Scientist: The target is a UspA domain-containing protein from Bacteria, and this is the sequence in use, which may be one domain of it: MLNFKNILYSIDLDSKNISSLEKALEFAQFFNCPIHILYVNDIEAGYRHPTDREDAVALRVKEIVPESILENLDIIYAVSKGKTAEEIFRYAQNNNIDLIIVGHKHRGKLYSSLFDSTDVNIIDAASLPVLVIPEK
The starting design, a 65-residue minibinder, is: GKRWVFVLDIDSDDEEITRKAIRAAARQIQDIVNSDVDAEVKFSGNKVTITLDGKTITYTIDLDQ

Predicted structure:
Amino acid sequence: MLNFKNILYSIDLDSKNISSLEKALEFAQFFNCPIHILYVNDIEAGYRHPTDREDAVALRVKEIVPESILENLDIIYAVSKGKTAEEIFRYAQNNNIDLIIVGHKHRGKLYSSLFDSTDVNIIDAASLPVLVIPEK
Amino acid sequence: GKRWVFVLDIDSDDEEITRKAIRAAARQIQDIVNSDVDAEVKFSGNKVTITLDGKTITYTIDLDQ
Repeated sequence: MLNFKNILYSIDLDSKNISSLEKALEFAQFFNCPIHILYVNDIEAGYRHPTDREDAVALRVKEIVPESILENLDIIYAVSKGKTAEEIFRYAQNNNIDLIIVGHKHRGKLYSSLFDSTDVNIIDAASLPVLVIPEK
Repeated sequence: GKRWVFVLDIDSDDEEITRKAIRAAARQIQDIVNSDVDAEVKFSGNKVTITLDGKTITYTIDLDQ
């Protein structure tokens, strides 16, 4: 049976509520594989928490997630700059990602409003599973 | 190309129920991806809704596994 080898979670540092993060970490624990936490510094969004440093992302995660969850996981922190959807799929292709996990960034929005038609074409071409975990 | 889209819609604040729902969803995701079949899947509690080629089925899963 084929197991996932690397999972990607795209973190939104600008949101006060990233309840999807702890759920994504639980998936990584179940699959027993590394999880990549990627922050994309989006050139088209406001920079509330801009950073080019992986250790800043790690510090933010440690502020939000209990240590008991983090200590049992193989976590790889990463940062990129660009258009969020393009950078997510570029990172996934370059790092052997088998599953992409994203939060629903806006209350009440449907999955279809998370990605435009170009992003859907990238997903289809890469044959990568996408898991959406709505935020509260 | 193949398309797998999963949505995990948990409506409980109970950590044990949430963890059980996540584990059940994780098993289903692994099985569906390994079957090499296109799917759009929604997890809502113990209900799983699969959309495949415009057809939709719904079934329940055992959260206590």
Both the structures and the effects on binding are computed, not measured: each effect is judged from how a structure prediction model scores the interface. The starting design is the first lead. What happens to it with the triple mutant I22V, A26G and R27N, all on the binder's helix 1?

Colleague: The modelled interaction gets weaker, so the lead stays as it is. Before the change, Ile22 rests on the target's Lys23, Glu26 and Phe27, while Ala26 sits against Phe27, Phe30 and Phe31. Val22 loses Lys23, and Gly26 hardly reaches its three phenylalanines. Asn27 still meets Phe30, as Arg27 does. Away from the edits, the binder's Thr18 picks up Lys23 and its Val5 loses Tyr111. Trimming nonpolar side chains that face a greasy patch probably costs contact, but the three substitutions come together, so none can be singled out.

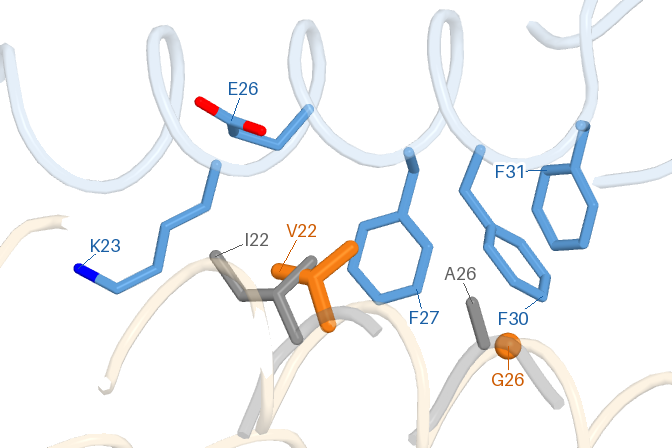
Close-up of I22V and A26G, with the old side chains in gray, the new ones in orange and the target's Lys23, Glu26, Phe27, Phe30 and Phe31 in blue. Dashes in these pictures mark polar contacts in a single prediction; the text counts only contacts that most of the models share.

Scientist: Next is F6L with A26V and Q30R. Phe6 is in the binder's strand 1, and the other two are on helix 1. How does this mutant compare with the current lead?

Colleague: It is strongly disfavored by the calculation, and the lead is unchanged. In the lead, Phe6 lies against the target's Leu131, and its backbone hydrogen-bonds with the backbones of Val130 and Val132. Ala26 touches Phe27, Phe30 and Phe31, and Gln30 touches Met1 and Phe31. For the mutant, the model can't settle on a reliable placement, so there are no new contacts to interpret. Nor can the blame be divided among the three.

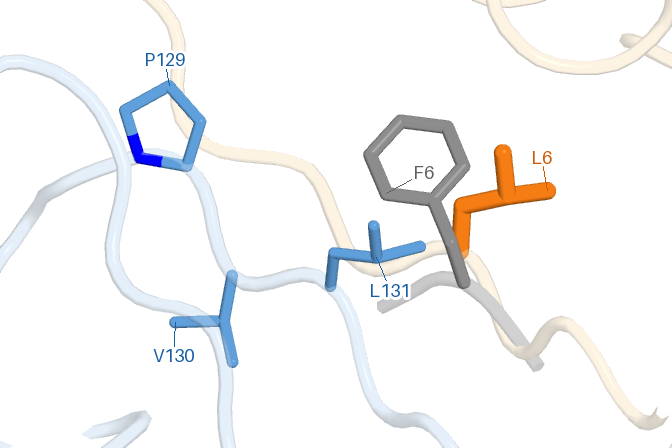
Close-up of F6L, with the target's Pro129, Val130 and Leu131.

Scientist: Now a single substitution in the binder's strand 2, K42F. What does it do?

Colleague: A predicted gain, so K42F is carried forward. Lys42 has no steady partner on the target, whereas Phe42 lies against Tyr111. Nearby, the binder's Glu40 gains contact with Phe115, while Val5 gives up Tyr111. The likely reason is that an aromatic ring suits a tyrosine neighbor better than a lysine that was finding nothing to hold. Since this is the only edit, the gain belongs to it.

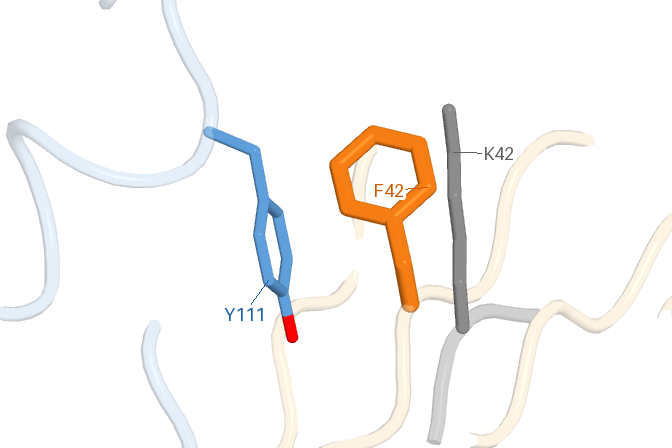
Close-up of K42F, with the target's Tyr111.

Scientist: With Phe42 in the current lead, consider W4Y, L8I and V41F together. Positions 4 and 8 are in strand 1, and 41 is in strand 2.

Colleague: That mutant is predicted to bind far worse, and the lead stands. Yet the listed contacts look healthy. Tyr4 keeps the tryptophan's contact with Pro129 and the backbone pairing with Val130. Ile8 keeps Phe27 and the backbone pairing with Val132, and adds Leu131. Position 41 has no steady target contact before or after. The one loss is between the binder's Ile29 and Phe27, which seems too little to account for so large a drop. The contacts leave this one unexplained.

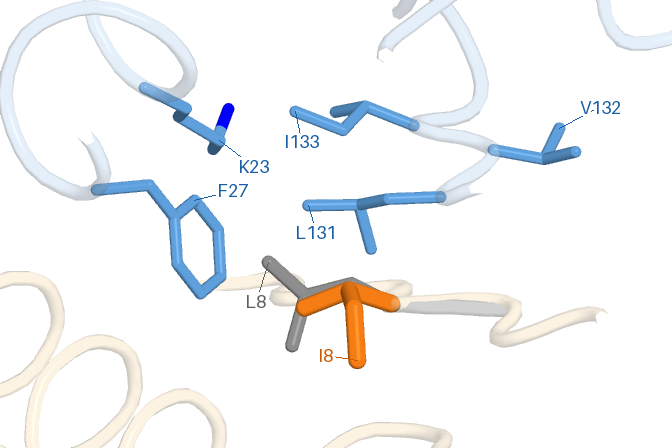
Close-up of L8I, with the target's Lys23, Phe27, Leu131, Val132 and Ile133.

Scientist: And F6N with A26M and V33F? That is strand 1 again, plus two helix 1 positions.

Colleague: There is a large predicted loss, and nothing is carried forward. Phe6 has its place on Leu131, Ala26 its place among Phe27, Phe30 and Phe31, and Val33 touches Phe4 and Pro129. Once more the model offers no placement it trusts for the mutant. Asparagine is polar, so it is probably a poor stand-in for phenylalanine beside a leucine, but the two helix changes could matter as much.

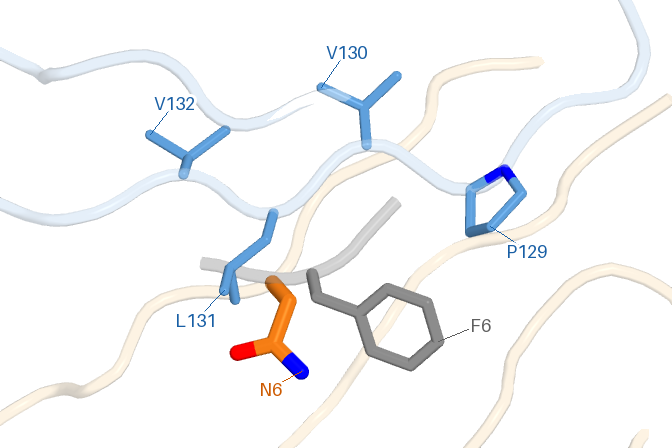
Close-up of F6N, with the target's Pro129, Val130, Leu131 and Val132.

Scientist: What about D36G alone, in a binder loop?

Colleague: The calculation sees practically no difference, so the current lead keeps Asp36. Neither Asp36 nor Gly36 has a steady contact with the target, which fits a neutral result. The binder's Asp9 does form a new salt bridge with the target's Arg107, but that brings no clear overall benefit.

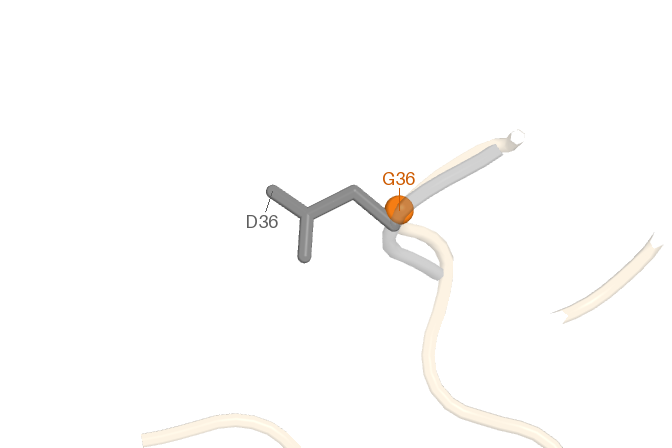
Close-up of D36G, where no target residue is close enough to be drawn.

Scientist: Then R23L, a single substitution on helix 1?

Colleague: It is disfavored by the calculation, and Arg23 stays. Arg23 rests on the target's Phe30, and so does Leu23. The contact survives while the prediction worsens, so the contact list doesn't tell us why.

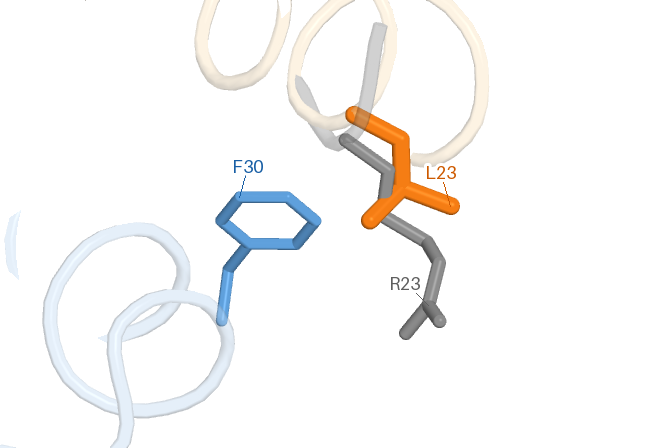
Close-up of R23L, with the target's Phe30.

Scientist: Does I10M, in the loop after strand 1, change anything?

Colleague: The modelled interaction holds about level, and Ile10 is retained. Ile10 only grazes the target's Lys23, while Met10 lies against it more fully. Meanwhile Glu40 loses Phe115. Perhaps the longer side chain's small gain is offset elsewhere.

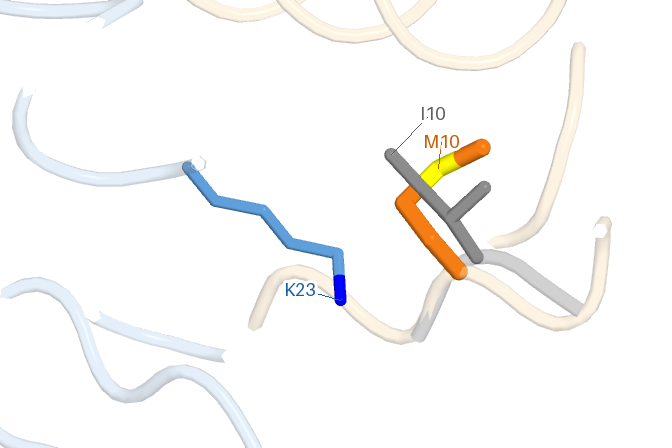
Close-up of I10M, with the target's Lys23.

Scientist: Now S12D, S44K and L52I together. One is in the same loop, one in strand 2 and one in strand 3.

Colleague: This mutant is predicted to bind better than the current lead, so Asp12, Lys44 and Ile52 all join Phe42 in the new one. None of the three has a steady target contact of its own. What changes is their surroundings: the binder's Asp11 now touches Lys136 and forms a salt bridge with it, replacing the one from Asp13, and the backbone of Ile10 hydrogen-bonds to Lys23. An acidic loop plausibly suits a positively charged lysine, but the gain can't be assigned to any one substitution.

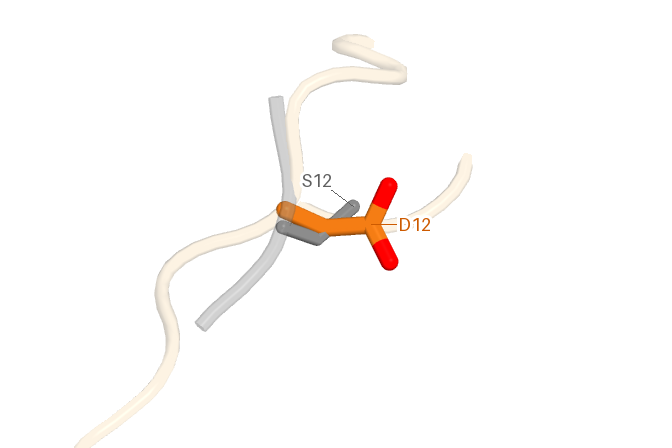
Close-up of S12D, where no target residue is close enough to be drawn.

Scientist: From that lead, try D11F in the loop with R19A and R27M on helix 1.

Colleague: A predicted loss, and the lead holds. Phe11 gives up the salt bridge with Lys136 and lies on Pro134, Glu135 and Lys136 instead. Arg19 has a salt bridge with the target's Glu26, and Ala19 scarcely reaches that residue. Met27 keeps the arginine's contact with Phe30. Two pairings of opposite charge disappear at once, which may be the cause, though the edits aren't separated.

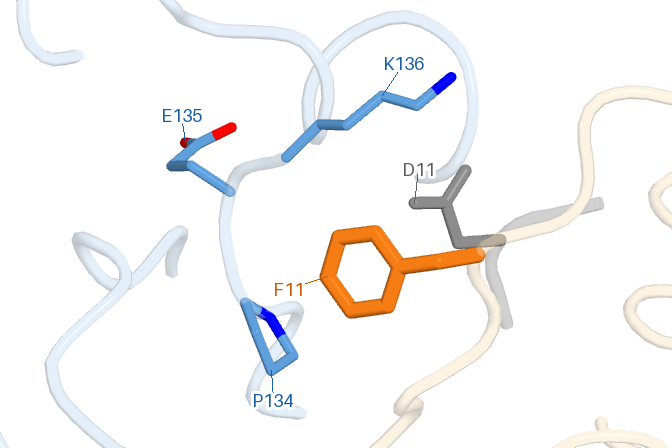
Close-up of D11F, with the target's Pro134, Glu135 and Lys136.

Scientist: What if F42K restores the original lysine, alongside D13E in the loop and Q28G on helix 1?

Colleague: The modelled interaction gets much weaker, so Phe42 remains, as do Asp13 and Gln28. Lys42 loses Tyr111, the contact that arrived with the phenylalanine. Positions 13 and 28 have no steady target contact before or after. Asp9 gains Pro134 and Ala25 gains Phe27, while the Ile10 backbone bond to Lys23 goes. Losing the aromatic contact probably contributes, given that K42F helped on its own, but the other two may add to the damage.

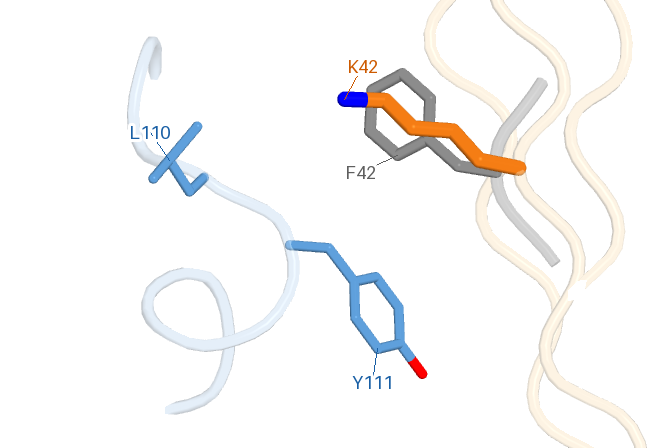
Close-up of F42K, with the target's Leu110 and Tyr111.

Scientist: Here is another single one: A25E on helix 1.

Colleague: It is predicted to bind far worse, and Ala25 stays. Ala25 just grazes the target's Phe27, whereas Glu25 presses on both Phe27 and Leu131. More contact isn't better here, probably because a larger, charged side chain is a poor match for two nonpolar neighbors. The surroundings shift too. Asp11 loses its salt bridge with Lys136 while Asp9 gains one, Leu8 loses Ile133, and Ile10 trades its backbone bond to Lys23 for side-chain contact.

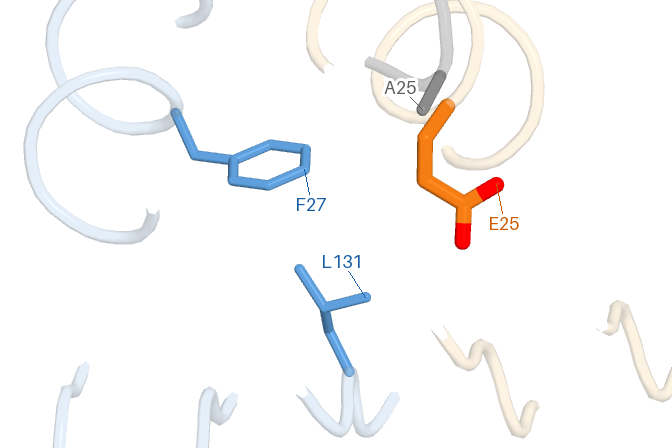
Close-up of A25E, with the target's Phe27 and Leu131.

Scientist: And three larger side chains on the same helix, I22Y, A26W and V33L?

Colleague: The calculation turns strongly against them, leaving the lead unchanged. Tyr22 keeps Lys23 but loses Glu26 and Phe27. Trp26 holds all three phenylalanines and adds Glu26, and Leu33 keeps Phe4 and Pro129 while adding Leu2. Elsewhere, Leu8 swaps Phe27 for Leu131, Gln30 gains Met1, Arg19 loses Glu26, and the Ile10 backbone bond to Lys23 is lost. The added bulk may push neighbors out of place, though which residue is responsible stays open.

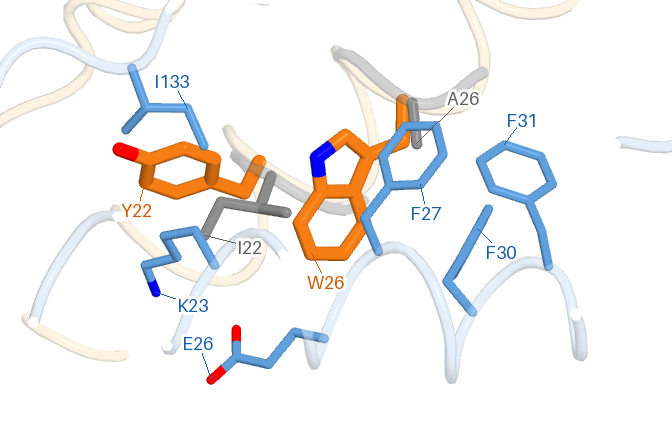
Close-up of A26W and I22Y, with the target's Lys23, Glu26, Phe27, Phe30, Phe31 and Ile133.

Scientist: Next, E15P near the start of helix 1, R23S further along it, and D36G in the loop again.

Colleague: Together they are favored by the calculation, so Pro15, Ser23 and Gly36 enter the current lead. Ser23 still touches Phe30, as arginine and leucine do at that position. Positions 15 and 36 have no steady target contact either way. Asp13 regains a salt bridge with Lys136 as Asp11 stops touching that lysine. Ile10 now rests on Lys23 but loses its backbone bond there, and Leu8 loses Ile133. D36G alone is neutral, so the gain more likely involves the other two or the combination. The contacts don't settle it.

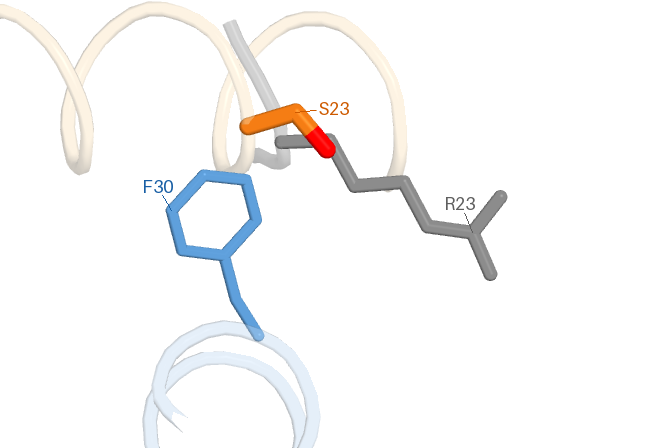
Close-up of R23S, with the target's Phe30.

Scientist: How does V41T fare in strand 2?

Colleague: It brings a large predicted loss, and Val41 is kept. Valine only brushes the target's Phe115, and threonine has no steady contact. The two are similar in size, so the added polarity may be what hurts, but such a slight contact doesn't explain so big an effect.

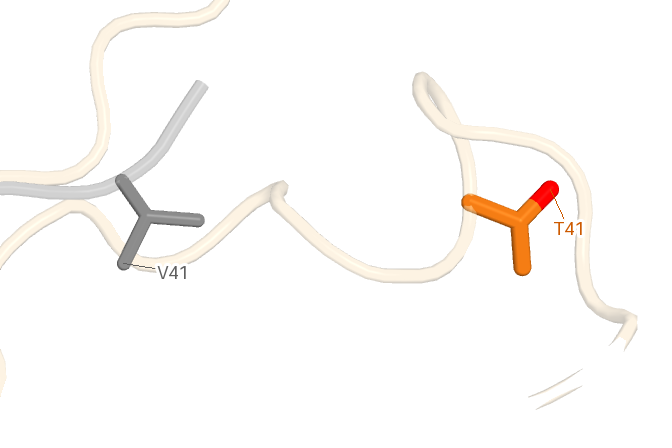
Close-up of V41T, with the old binder laid onto the new pose; no target residue is close enough to be drawn.

Scientist: And F6M, alone in strand 1?

Colleague: The mutant is predicted to bind far worse, so Phe6 stays. Met6 keeps Leu131, adds Pro129 and preserves the backbone pairing with Val130 and Val132. Leu8 gains Ile133, while Ile10 loses Lys23 and Asn34 loses its contact with Leu2. With the backbone bonds intact, the aromatic ring itself seems to matter, since a nonpolar but flexible side chain doesn't replace it.

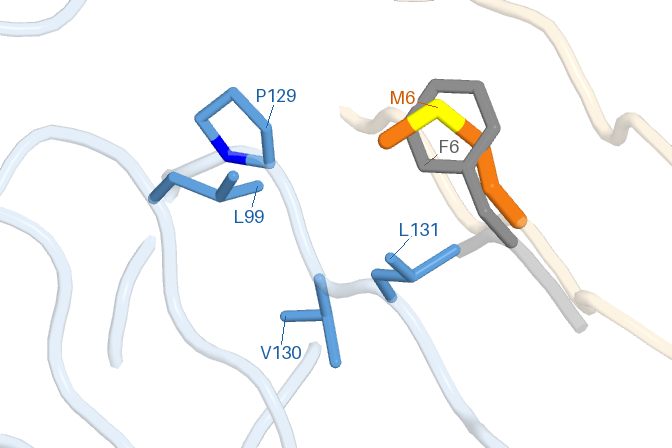
Close-up of F6M, with the target's Leu99, Pro129, Val130 and Leu131.

Scientist: Which design is the overall best, then, and how far has it come?

Colleague: It is the starting design plus K42F, S12D, S44K, L52I, E15P, R23S and D36G, and it is predicted to bind far better than the start. Its sequence is: GKRWVFVLDIDDDDPEITRKAISAAARQIQDIVNSGVDAEVFFKGNKVTITIDGKTITYTIDLDQ

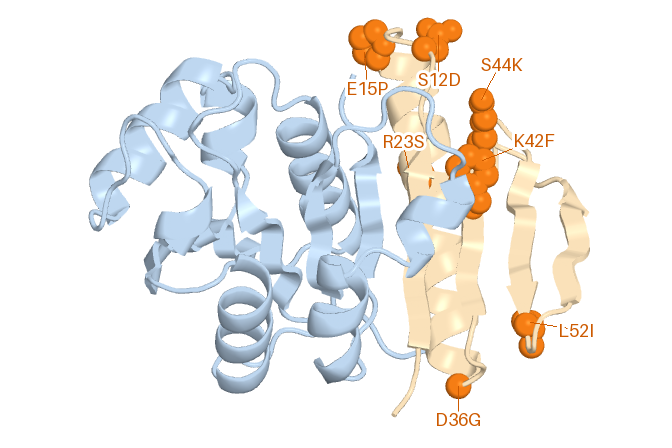
The whole final complex, with the target in pale blue, the binder in pale orange and the side chains that differ from the start as orange spheres.

Scientist: What does this target want from a binder?

Colleague: The predictions favor a strand that pairs with the target's Val130 and Val132 through the backbones of Trp4, Phe6 and Leu8, beside a helix that covers Phe27, Phe30 and Phe31. Position 6 wants phenylalanine: methionine alone is much worse, and leucine and asparagine both appear in failing groups. Position 42 favors an aromatic side chain to meet Tyr111.

On the helix, Ile22, Ala26, Ile29 and Val33 supply the nonpolar face. Position 26 seems to want alanine, since glycine, valine, methionine and tryptophan all come in losing groups, though none is tested alone. Position 25 should stay small and uncharged, at least to the extent of avoiding glutamate.

Around the rim, polar and charged side chains do the work. In the final model, Arg3 pairs with Asp124, Asp13 pairs with Lys136, and the side chains of Gln30 and Asn34 hydrogen-bond to the backbone of Leu2. Keeping acids near Lys136 looks sensible, but no single edit proves it.

Scientist: And what should a designer avoid?

Colleague: Avoid leucine at 23, where serine is accepted within a favored group, and threonine at 41, even though valine there hardly meets the target. Positions 10 and 36 look more forgiving, each tolerating one single substitution. Above all, don't judge an edit by its contacts alone: A25E and F6M both add some and are still predicted to be much worse.